Student: What is the starting design, and how does it sit on its target?

The target, a bacterial S23 ribosomal protein or one domain of it: MAQIQSHRDLIVWQKSMDMVVQVYQLSTHFPSTEIYRLTAQITRSAASVPANIAEGHARGSGKDYAHFLAIAKGSLMETETFLMLAVRLNYLSENQAHPTLYLITEISKMLTTLRNRILQSKN

The antibody Fv: VH: EVQLVESGGGLVQPGGSLRLSCAASGFTIDDYTMHWVRQAPGKGLEWVASIYPFYGMTYYADSVKGRFTISADTSKNTAYLQMNSLRAEDTAVYYCARGPSQQRSYYGRFDYWGQGTLVTVSS VL: DIQMTQSPSSLSASVGDRVTITCRASQSIRNRLAWYQQKPGKAPKLLIYSASNLQSGVPSRFSGSRSGTDFTLTISSLQPEDFATYYCQQLDWSLSTFGQGTKVEIK

Folding the sequences together gives this model.
């Protein structure tokens, strides 16, 4: 039986899941006073990235897919902002955050490319 | 039938440049990742560079970063490796390989390889 | 960066022997590992992908397994055509790393 293509086969979804894991790992360096503040916000925004990719992929129209990819990119930029804030607060060093910030840049380019290709298939 | 044919190898002096080509047939390179792997005489395999033509994303081994550029021309179904500032340690057989489909699966593997093209960097 | 430590670097074996080659990843790579066979003067040939999946056209005497970060290629009964060099390869999204190779020689 041919394997059904799902969001799990999308490289951008898989990279986003890896990014979420890295954000969770980095957040262990945050002070416990941030558990319900920065830690909670960054882990929620990071997890929203692959979640919105998956929801957009599951929708039946390119318009819906493009919409959820835009939401995913918004959550990705929110996550980037919180990582940069964590560096400014000295919760992380620049070297600690850099691999995850680089991965975020790659995912951002992928989301933009994918969304543009979907919208170009329309008039 | 999937085929990969490398060309452009030869003898070059240190500091020189070469451009390798990998002509693909039997598949569309926009749907797959494409890679260069090299093997110095009597040595093991070393990954050099990868391109995701659909996304335009490129990745390089530290040993070649800043000197080599991987690219793809999807209209010619061909991947390229521009090699600048060549050194004696760049002497190797250079293989082109096809990686996983970007649309279907993330199963990391190089399932088809060319026969390689020899690059010799010598004064 | 992920490093792949392959062992042994060479081994001698007789036809019919069970041969085991090991790769260890420096960190978790899940099942993102492939095995290749290379004969002199030839391009590598894919044997195993995703740690344990046999590539089409590869004999069933080849198998792959994973335990944590340790990966094993097994040849259950070595044949004359199996004398070659074997490489493991880690494939992450952006980077790839080969083990240093294991040469399997006739005893």
């Amino acid at each position: 039986m041919a394997q059904i293509q799902s969001h799990r086969d999308l490289i951008v979804w898989q990279k986003s899941m890896d990014m979420v894991v890295q954000v969770y790992q980095l957040s262990t360096h945050f002070p416990s006073t941030e558990i319900y503040r920065l830690t909670a916000q960054i882990t929620r925004s990071a997890a929203s990235v692959p979640a919105n990719i998956a929801e957009g992929h599951a929708r039946g129209s390119g318009k819906d897919y493009a919409h959820f990819l835009a939401i995913a990119k918004g959550s990705l930029m929110e996550t980037e902002t919180f990582l940069m804030l964590a560096v400014r607060l000295n919760y992380l060093s620049e070297n600690q955050a850099h691999p995850t910030l680089y991965l975020i840049t790659e995912i951002s380019k992928m989301l933009t490319t994918l969304r543009n290709r979907i919208l170009q298939s329309k008039n | 039938e999937v085929q990969l044919v490398e060309s452009g190898g030869g003898l070059v002096q240190p500091g020189g440049s070469l451009r390798l080509s990998c002509a693909a047939s039997g598949f569309t390179i926009d749907d797959y990742t494409m890679h260069w792997v090299r093997q110095a005489p009597g040595k093991g395999l070393e990954w050099v560079a990868s391109i995701y033509p659909f996304y335009g994303m490129t990745y390089y081994a530290d040993s070649v970063k800043g000197r080599f550029t991987i690219s793809a021309d999807t209209s010619k179904n061909t991947a390229y490796l521009q090699m600048n500032s060549l050194r004696a340690e760049d002497t190797a057989v250079y293989y082109c390989a096809r990686g996983p489909s970007q649309q279907r699966s993330y199963y990391g593997r190089f399932d088809y390889w060319g026969q390689g093209t020899l690059v010799t960097v010598s004064s | 960066d992920i490093q792949m430590t392959q062992s042994p670097s060479s081994l001698s074996a007789s036809v019919g022997d069970r041969v085991t080659i090991t790769c260890r990843a420096s960190q978790s790579i899940r099942n993102r590992l492939a095995w290749y066979q290379q004969k002199p003067g030839k391009a590598p040939k894919l044997l195993i992908y995703s740690a344990s999946n046999l590539q089409s056209g590869v004999p069933s005497r080849f198998s792959g397994s994973r335990s944590g970060t340790d990966f094993t290629l097994t040849i259950s009964s070595l044949q004359p055509e199996d004398f070659a060099t074997y490489y493991c390869q880690q494939l992450d999204w952006s980077l790839s790393t080969f083990g240093q190779g294991t040469k399997v020689e006739i005893k």

Tutor: Its predicted site is mostly helical. All structures and binding effects here come from a model, with nothing measured. Numbering is sequential along each chain, and residues without a heavy-chain or light-chain label are the target's.

CDR-H2, through heavy-chain Y52, F54, Y55, M57 and Y59, covers I11 and the helix face from E106 to R117. Heavy-chain D30 forms a salt bridge with R117, and heavy-chain Y106 rests against Q14. Light-chain R32 pairs with D18, while light-chain W93 lies across I11, K15 and D18.

Student: The first step combines heavy-chain D30Q with light-chain R32H/W93Y. What happens?

Tutor: The modelled interaction gets weaker, and no reliable pose emerges. The replacements remove the charges pairing with R117 and D18 and shrink the ring that hydrogen-bonded to D18. Any could be responsible. The starting design remains the incumbent, the best so far, on which each step builds.

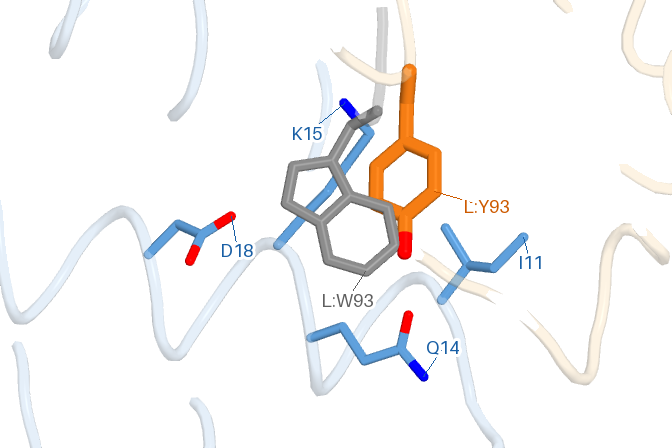
Light-chain W93Y near target I11, Q14, K15 and D18, with the old side chain gray, the new one orange and target residues blue. Throughout, dashed lines are the polar contacts of just the one model drawn; the discussion ignores those that don't recur across predictions.

Student: What about heavy-chain F54L?

Tutor: It is predicted to bind worse, with an uncertain placement. The phenylalanine lies against L114 and R117, and its backbone hydrogen-bonds to R117. Leucine is also hydrophobic, so the ring's broad, flat surface probably matters.

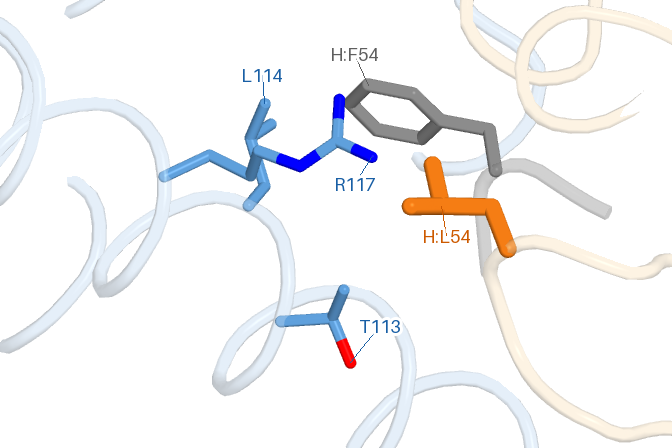
Heavy-chain F54L beside target T113, L114 and R117.

Student: And heavy-chain Y55V/Y106N?

Tutor: The predicted effect is negative, and the pose is unresolved. Heavy-chain Y55 covers I11, M110 and T113, a patch valine may be too short to span. The ring against Q14 goes too, so the cause is ambiguous.

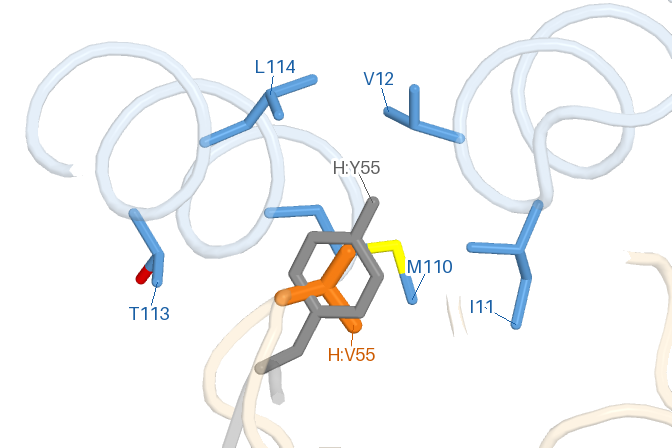
Heavy-chain Y55V among target I11, M110 and T113.

Student: How does heavy-chain Y106Q fare alone?

Tutor: It is predicted to be harmless, with no real gain, so the incumbent stays. Glutamine keeps no lasting hold on the target, suggesting that the tyrosine's contact with Q14 is dispensable. That casts suspicion on heavy-chain Y55V in the previous step, though asparagine could behave differently from glutamine.

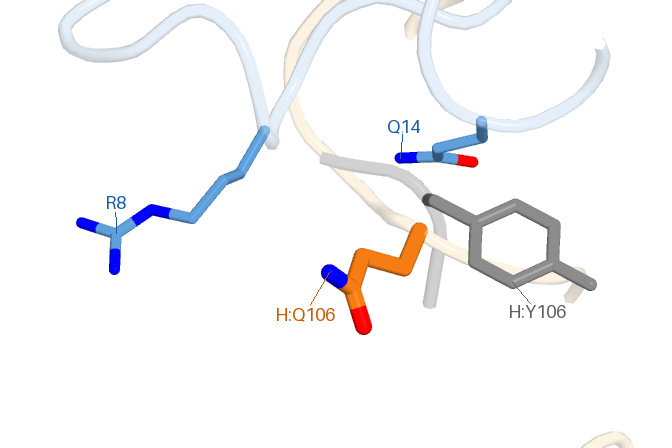
Heavy-chain Y106Q near target R8 and Q14.

Student: Next is heavy-chain F54P/R104K.

Tutor: The pair is predicted to diminish binding, leaving no dependable pose. Heavy-chain R104 only grazes Q5 and D9, and lysine keeps its charge. Proline seems the likelier cause, since it removes the ring from L114 and R117 and constrains the backbone.

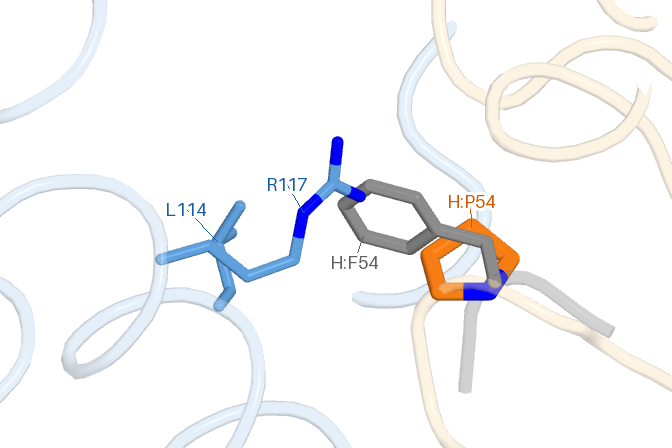
Heavy-chain F54P beside target L114 and R117.

Student: What follows from heavy-chain Y55G/S105T with light-chain R32G?

Tutor: The modelled interaction weakens, and the antibody has no clear position. The glycines strip away the cover over I11, M110 and T113 and a salt bridge to D18, and may loosen their loops. Heavy-chain S105 only brushes D9, but the effects cannot be separated.

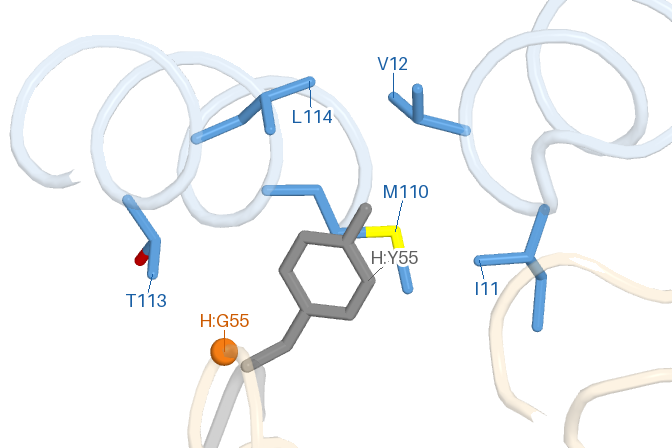
Heavy-chain Y55G, laid onto the earlier design's pose, near target I11, M110 and T113.

Student: And heavy-chain D30Y/F54Q/M57Y?

Tutor: Together they are predicted to be harmful, without a trustworthy pose. R117 loses both its acidic partner and its neighbouring ring, while a rigid tyrosine replaces the flexible methionine against E106 and M110. Each is a plausible cost.

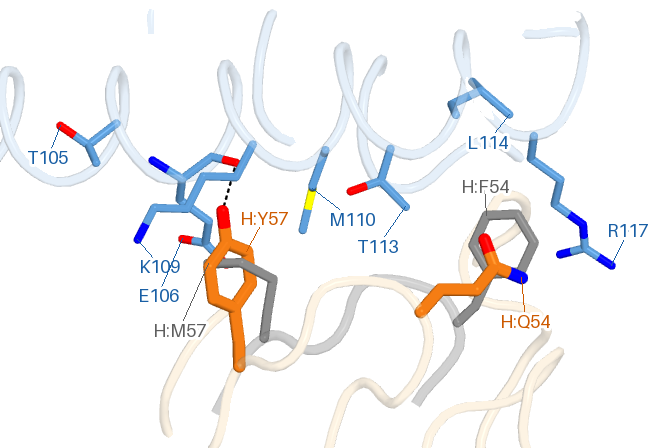
Heavy-chain M57Y and F54Q along target E106, M110, L114 and R117.

Student: What does heavy-chain D30S do by itself?

Tutor: This variant is predicted to bind worse, and its docking is doubtful. Serine is short and neutral and cannot form the salt bridge with R117. As the only replacement, it suggests that this charge pair helps anchor the antibody.

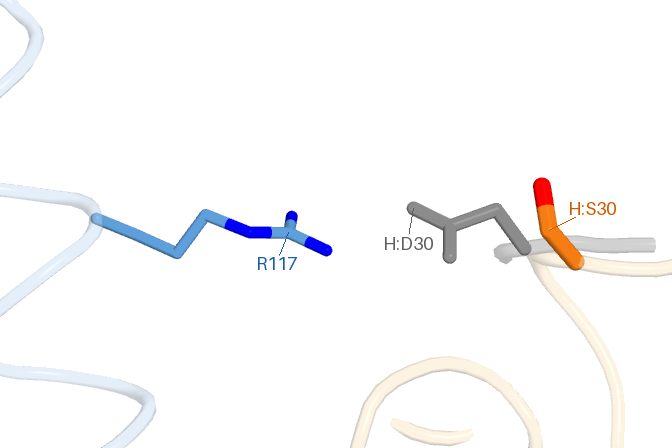
Heavy-chain D30S opposite target R117.

Student: How about heavy-chain Y55L/Q103Y?

Tutor: The predicted effect is negative, with no settled pose. Leucine may cover I11, M110 and T113 less well than a ring. However, tyrosine also adds bulk where heavy-chain Q103 just reaches D9, so that replacement could contribute.

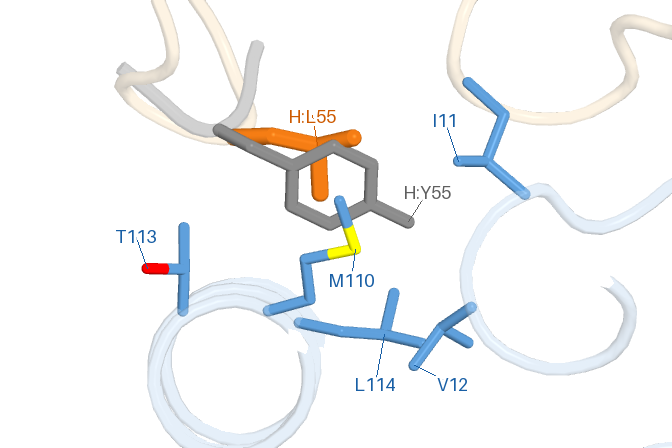
Heavy-chain Y55L among target I11, M110 and T113.

Student: What happens with heavy-chain Y52W?

Tutor: The modelled interaction gets stronger, and this becomes the incumbent. Tryptophan lies against I11 as tyrosine did, and the backbone of heavy-chain G56 gains a hydrogen bond to K109. The larger ring may seat the loop more favorably.

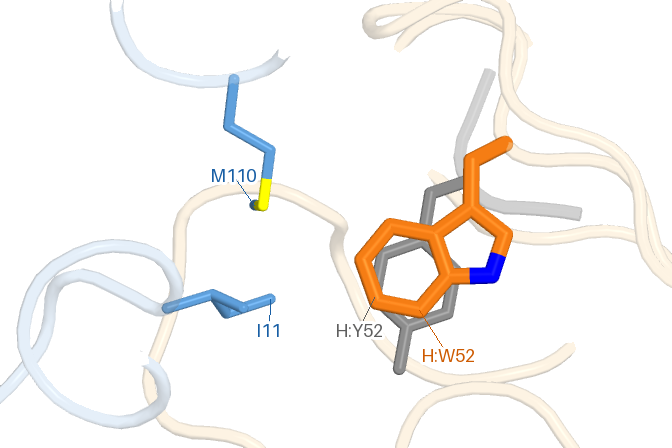
Heavy-chain Y52W near target I11 and M110.

Student: Then comes heavy-chain Y55F/Q102W.

Tutor: This is predicted to boost binding greatly, and both replacements are carried forward. In the preceding incumbent, heavy-chain Y55 touches M110 and T113; phenylalanine reaches I11 as well. Heavy-chain Q102 hardly met I11, whereas tryptophan nestles against I11 and L114, with a hydrogen bond between its backbone and that of I11. Both plausibly bury more hydrophobic surface, but neither can take the credit alone.

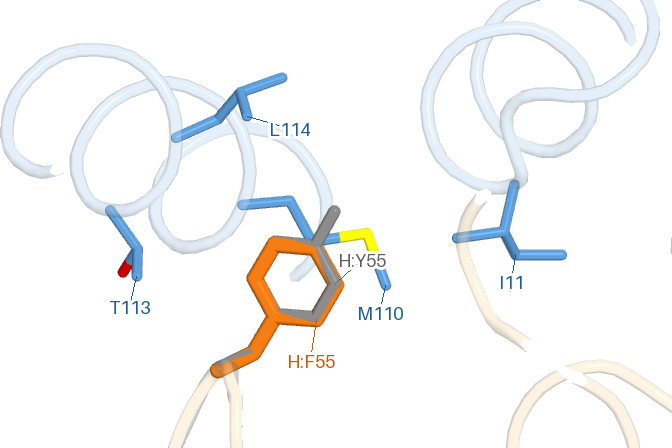
Heavy-chain Y55F among target I11, M110, T113 and L114.

Student: And light-chain R30Y?

Tutor: It is predicted to be harmful. In the incumbent this arginine forms a salt bridge with D18, while tyrosine finds no stable contact. That acidic spot seems to prefer a positive partner.

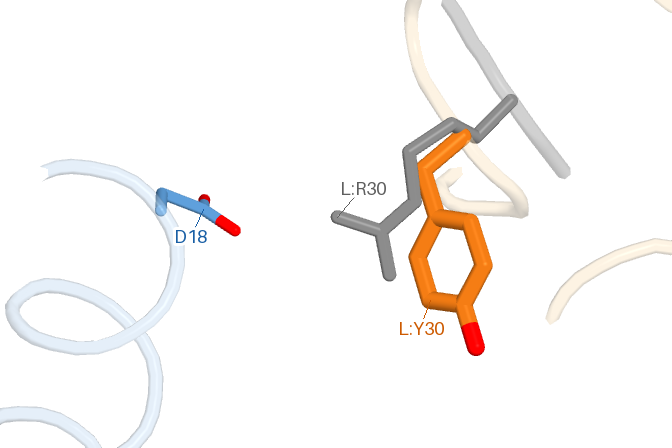
Light-chain R30Y near target D18.

Student: What of heavy-chain F55E/Y106I with light-chain W93D?

Tutor: The modelled interaction gets much weaker, and no convincing pose remains. Glutamate brings a charge to the largely nonpolar patch of I11, M110 and T113. Aspartate removes the ring against K15 and may repel D18. These seem costlier than losing the faint contact of heavy-chain Y106 with Q14, though none is isolated.

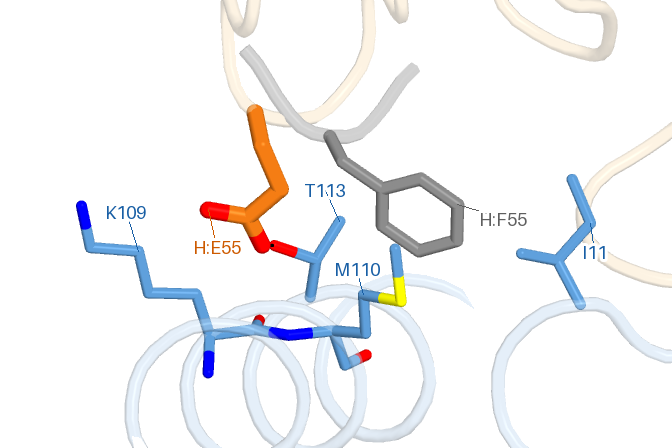
Heavy-chain F55E near target I11, K109, M110 and T113.

Student: How does heavy-chain Y106R do?

Tutor: The replacement is predicted to be helpful and joins the incumbent. Where tyrosine skimmed Q14, arginine forms a salt bridge with D9 and lies along R8. The new pairing apparently outweighs the like charge of R8, and neutral glutamine could offer no such bridge.

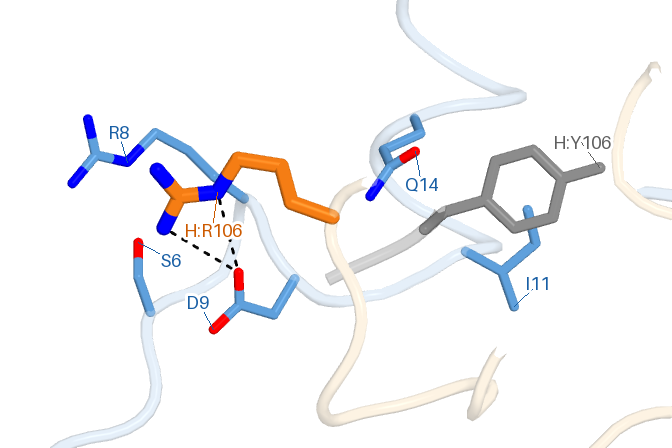
Heavy-chain Y106R near target R8, D9 and Q14.

Student: Next, heavy-chain Y59F/S105A with light-chain W93S?

Tutor: That design is predicted to bind far worse. Phenylalanine still touches E106 but loses the hydrogen bond, and serine gives up the tryptophan's contacts with I11, Q14 and K15. Heavy-chain F55 and W102 also slip off I11, and heavy-chain R106 off R8.

There are gains: the alanine keeps a backbone bond to Q14, adds one to D9 and touches I11, while heavy-chain W52 and light-chain S94 reach K15. These apparently cannot offset the losses, so the incumbent stands.

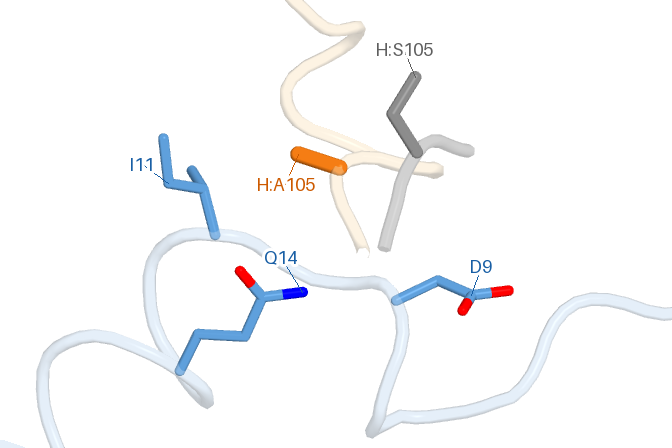
Heavy-chain S105A beside target D9, I11 and Q14.

Student: What about heavy-chain G56D?

Tutor: The predicted effect is about neutral, and it is not kept. Glycine is only marginally in contact with K109 in this incumbent. Aspartate hydrogen-bonds to it through the backbone but forms no salt bridge, which may explain why the charge adds nothing.

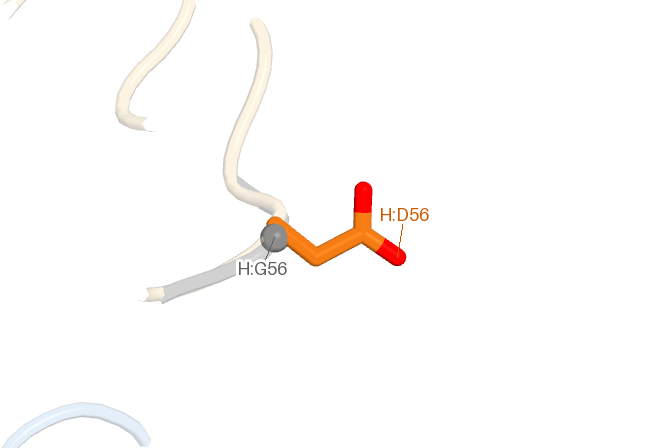
Heavy-chain G56D, with no target residue close enough to be drawn.

Student: And heavy-chain T33S/G108A with light-chain S96D?

Tutor: The modelled interaction strengthens, and all three are kept. None of these positions has a persistent target contact before or after, so contacts do not explain the gain. An effect on loop shape is possible.

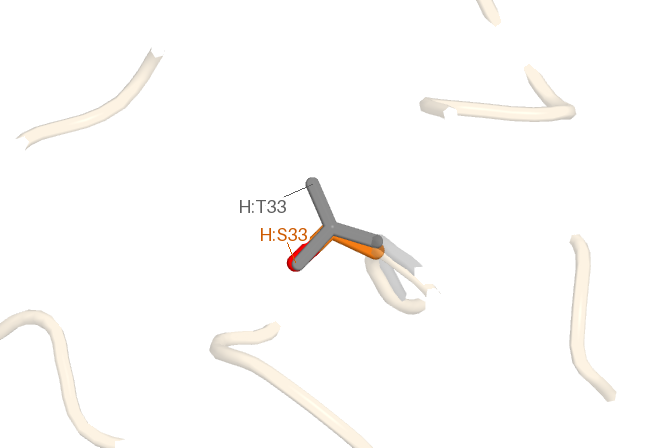
Heavy-chain T33S, with no target residue close enough to be drawn.

Student: Which design is best overall?

Tutor: That last one, carrying heavy-chain T33S/Y52W/Y55F/Q102W/Y106R/G108A and light-chain S96D. It is predicted to bind far better than the start, with a confidently modelled interface.

Its sequence: VH: EVQLVESGGGLVQPGGSLRLSCAASGFTIDDYSMHWVRQAPGKGLEWVASIWPFFGMTYYADSVKGRFTISADTSKNTAYLQMNSLRAEDTAVYYCARGPSWQRSRYARFDYWGQGTLVTVSS VL: DIQMTQSPSSLSASVGDRVTITCRASQSIRNRLAWYQQKPGKAPKLLIYSASNLQSGVPSRFSGSRSGTDFTLTISSLQPEDFATYYCQQLDWSLDTFGQGTKVEIK

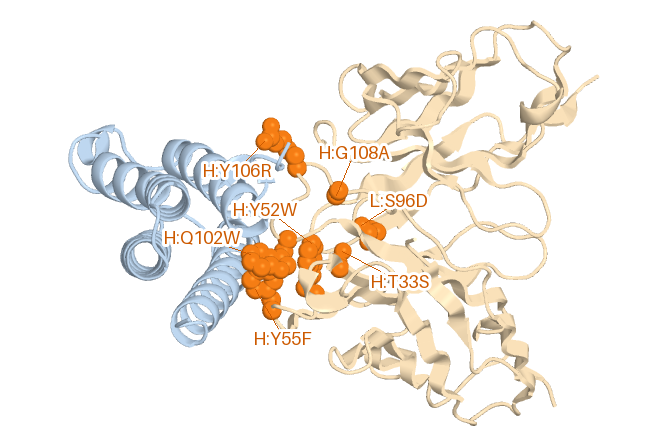
The whole final complex, with the target pale blue, the binder pale orange and side chains that differ from the start as orange spheres.

Student: So what does this target want from a binder?

Tutor: The predictions favor large aromatic side chains over I11, M110, T113 and L114, supplied by heavy-chain W52, F54, F55 and W102, with light-chain W93 covering I11, Q14 and K15. Around them, they favor complementary charges: heavy-chain D30 for R117, heavy-chain R106 for D9, and light-chain R30 and R32 for D18. Heavy-chain M57 and the hydroxyl of heavy-chain Y59 suit the region around E106, though the evidence for these, as for heavy-chain F55 and W102 and light-chain R32 and W93, comes from combined replacements.

The predictions argue against trading the central rings for smaller or charged side chains, dropping the salt bridges to R117 and D18, or assuming that a charge helps simply because an opposite one lies nearby.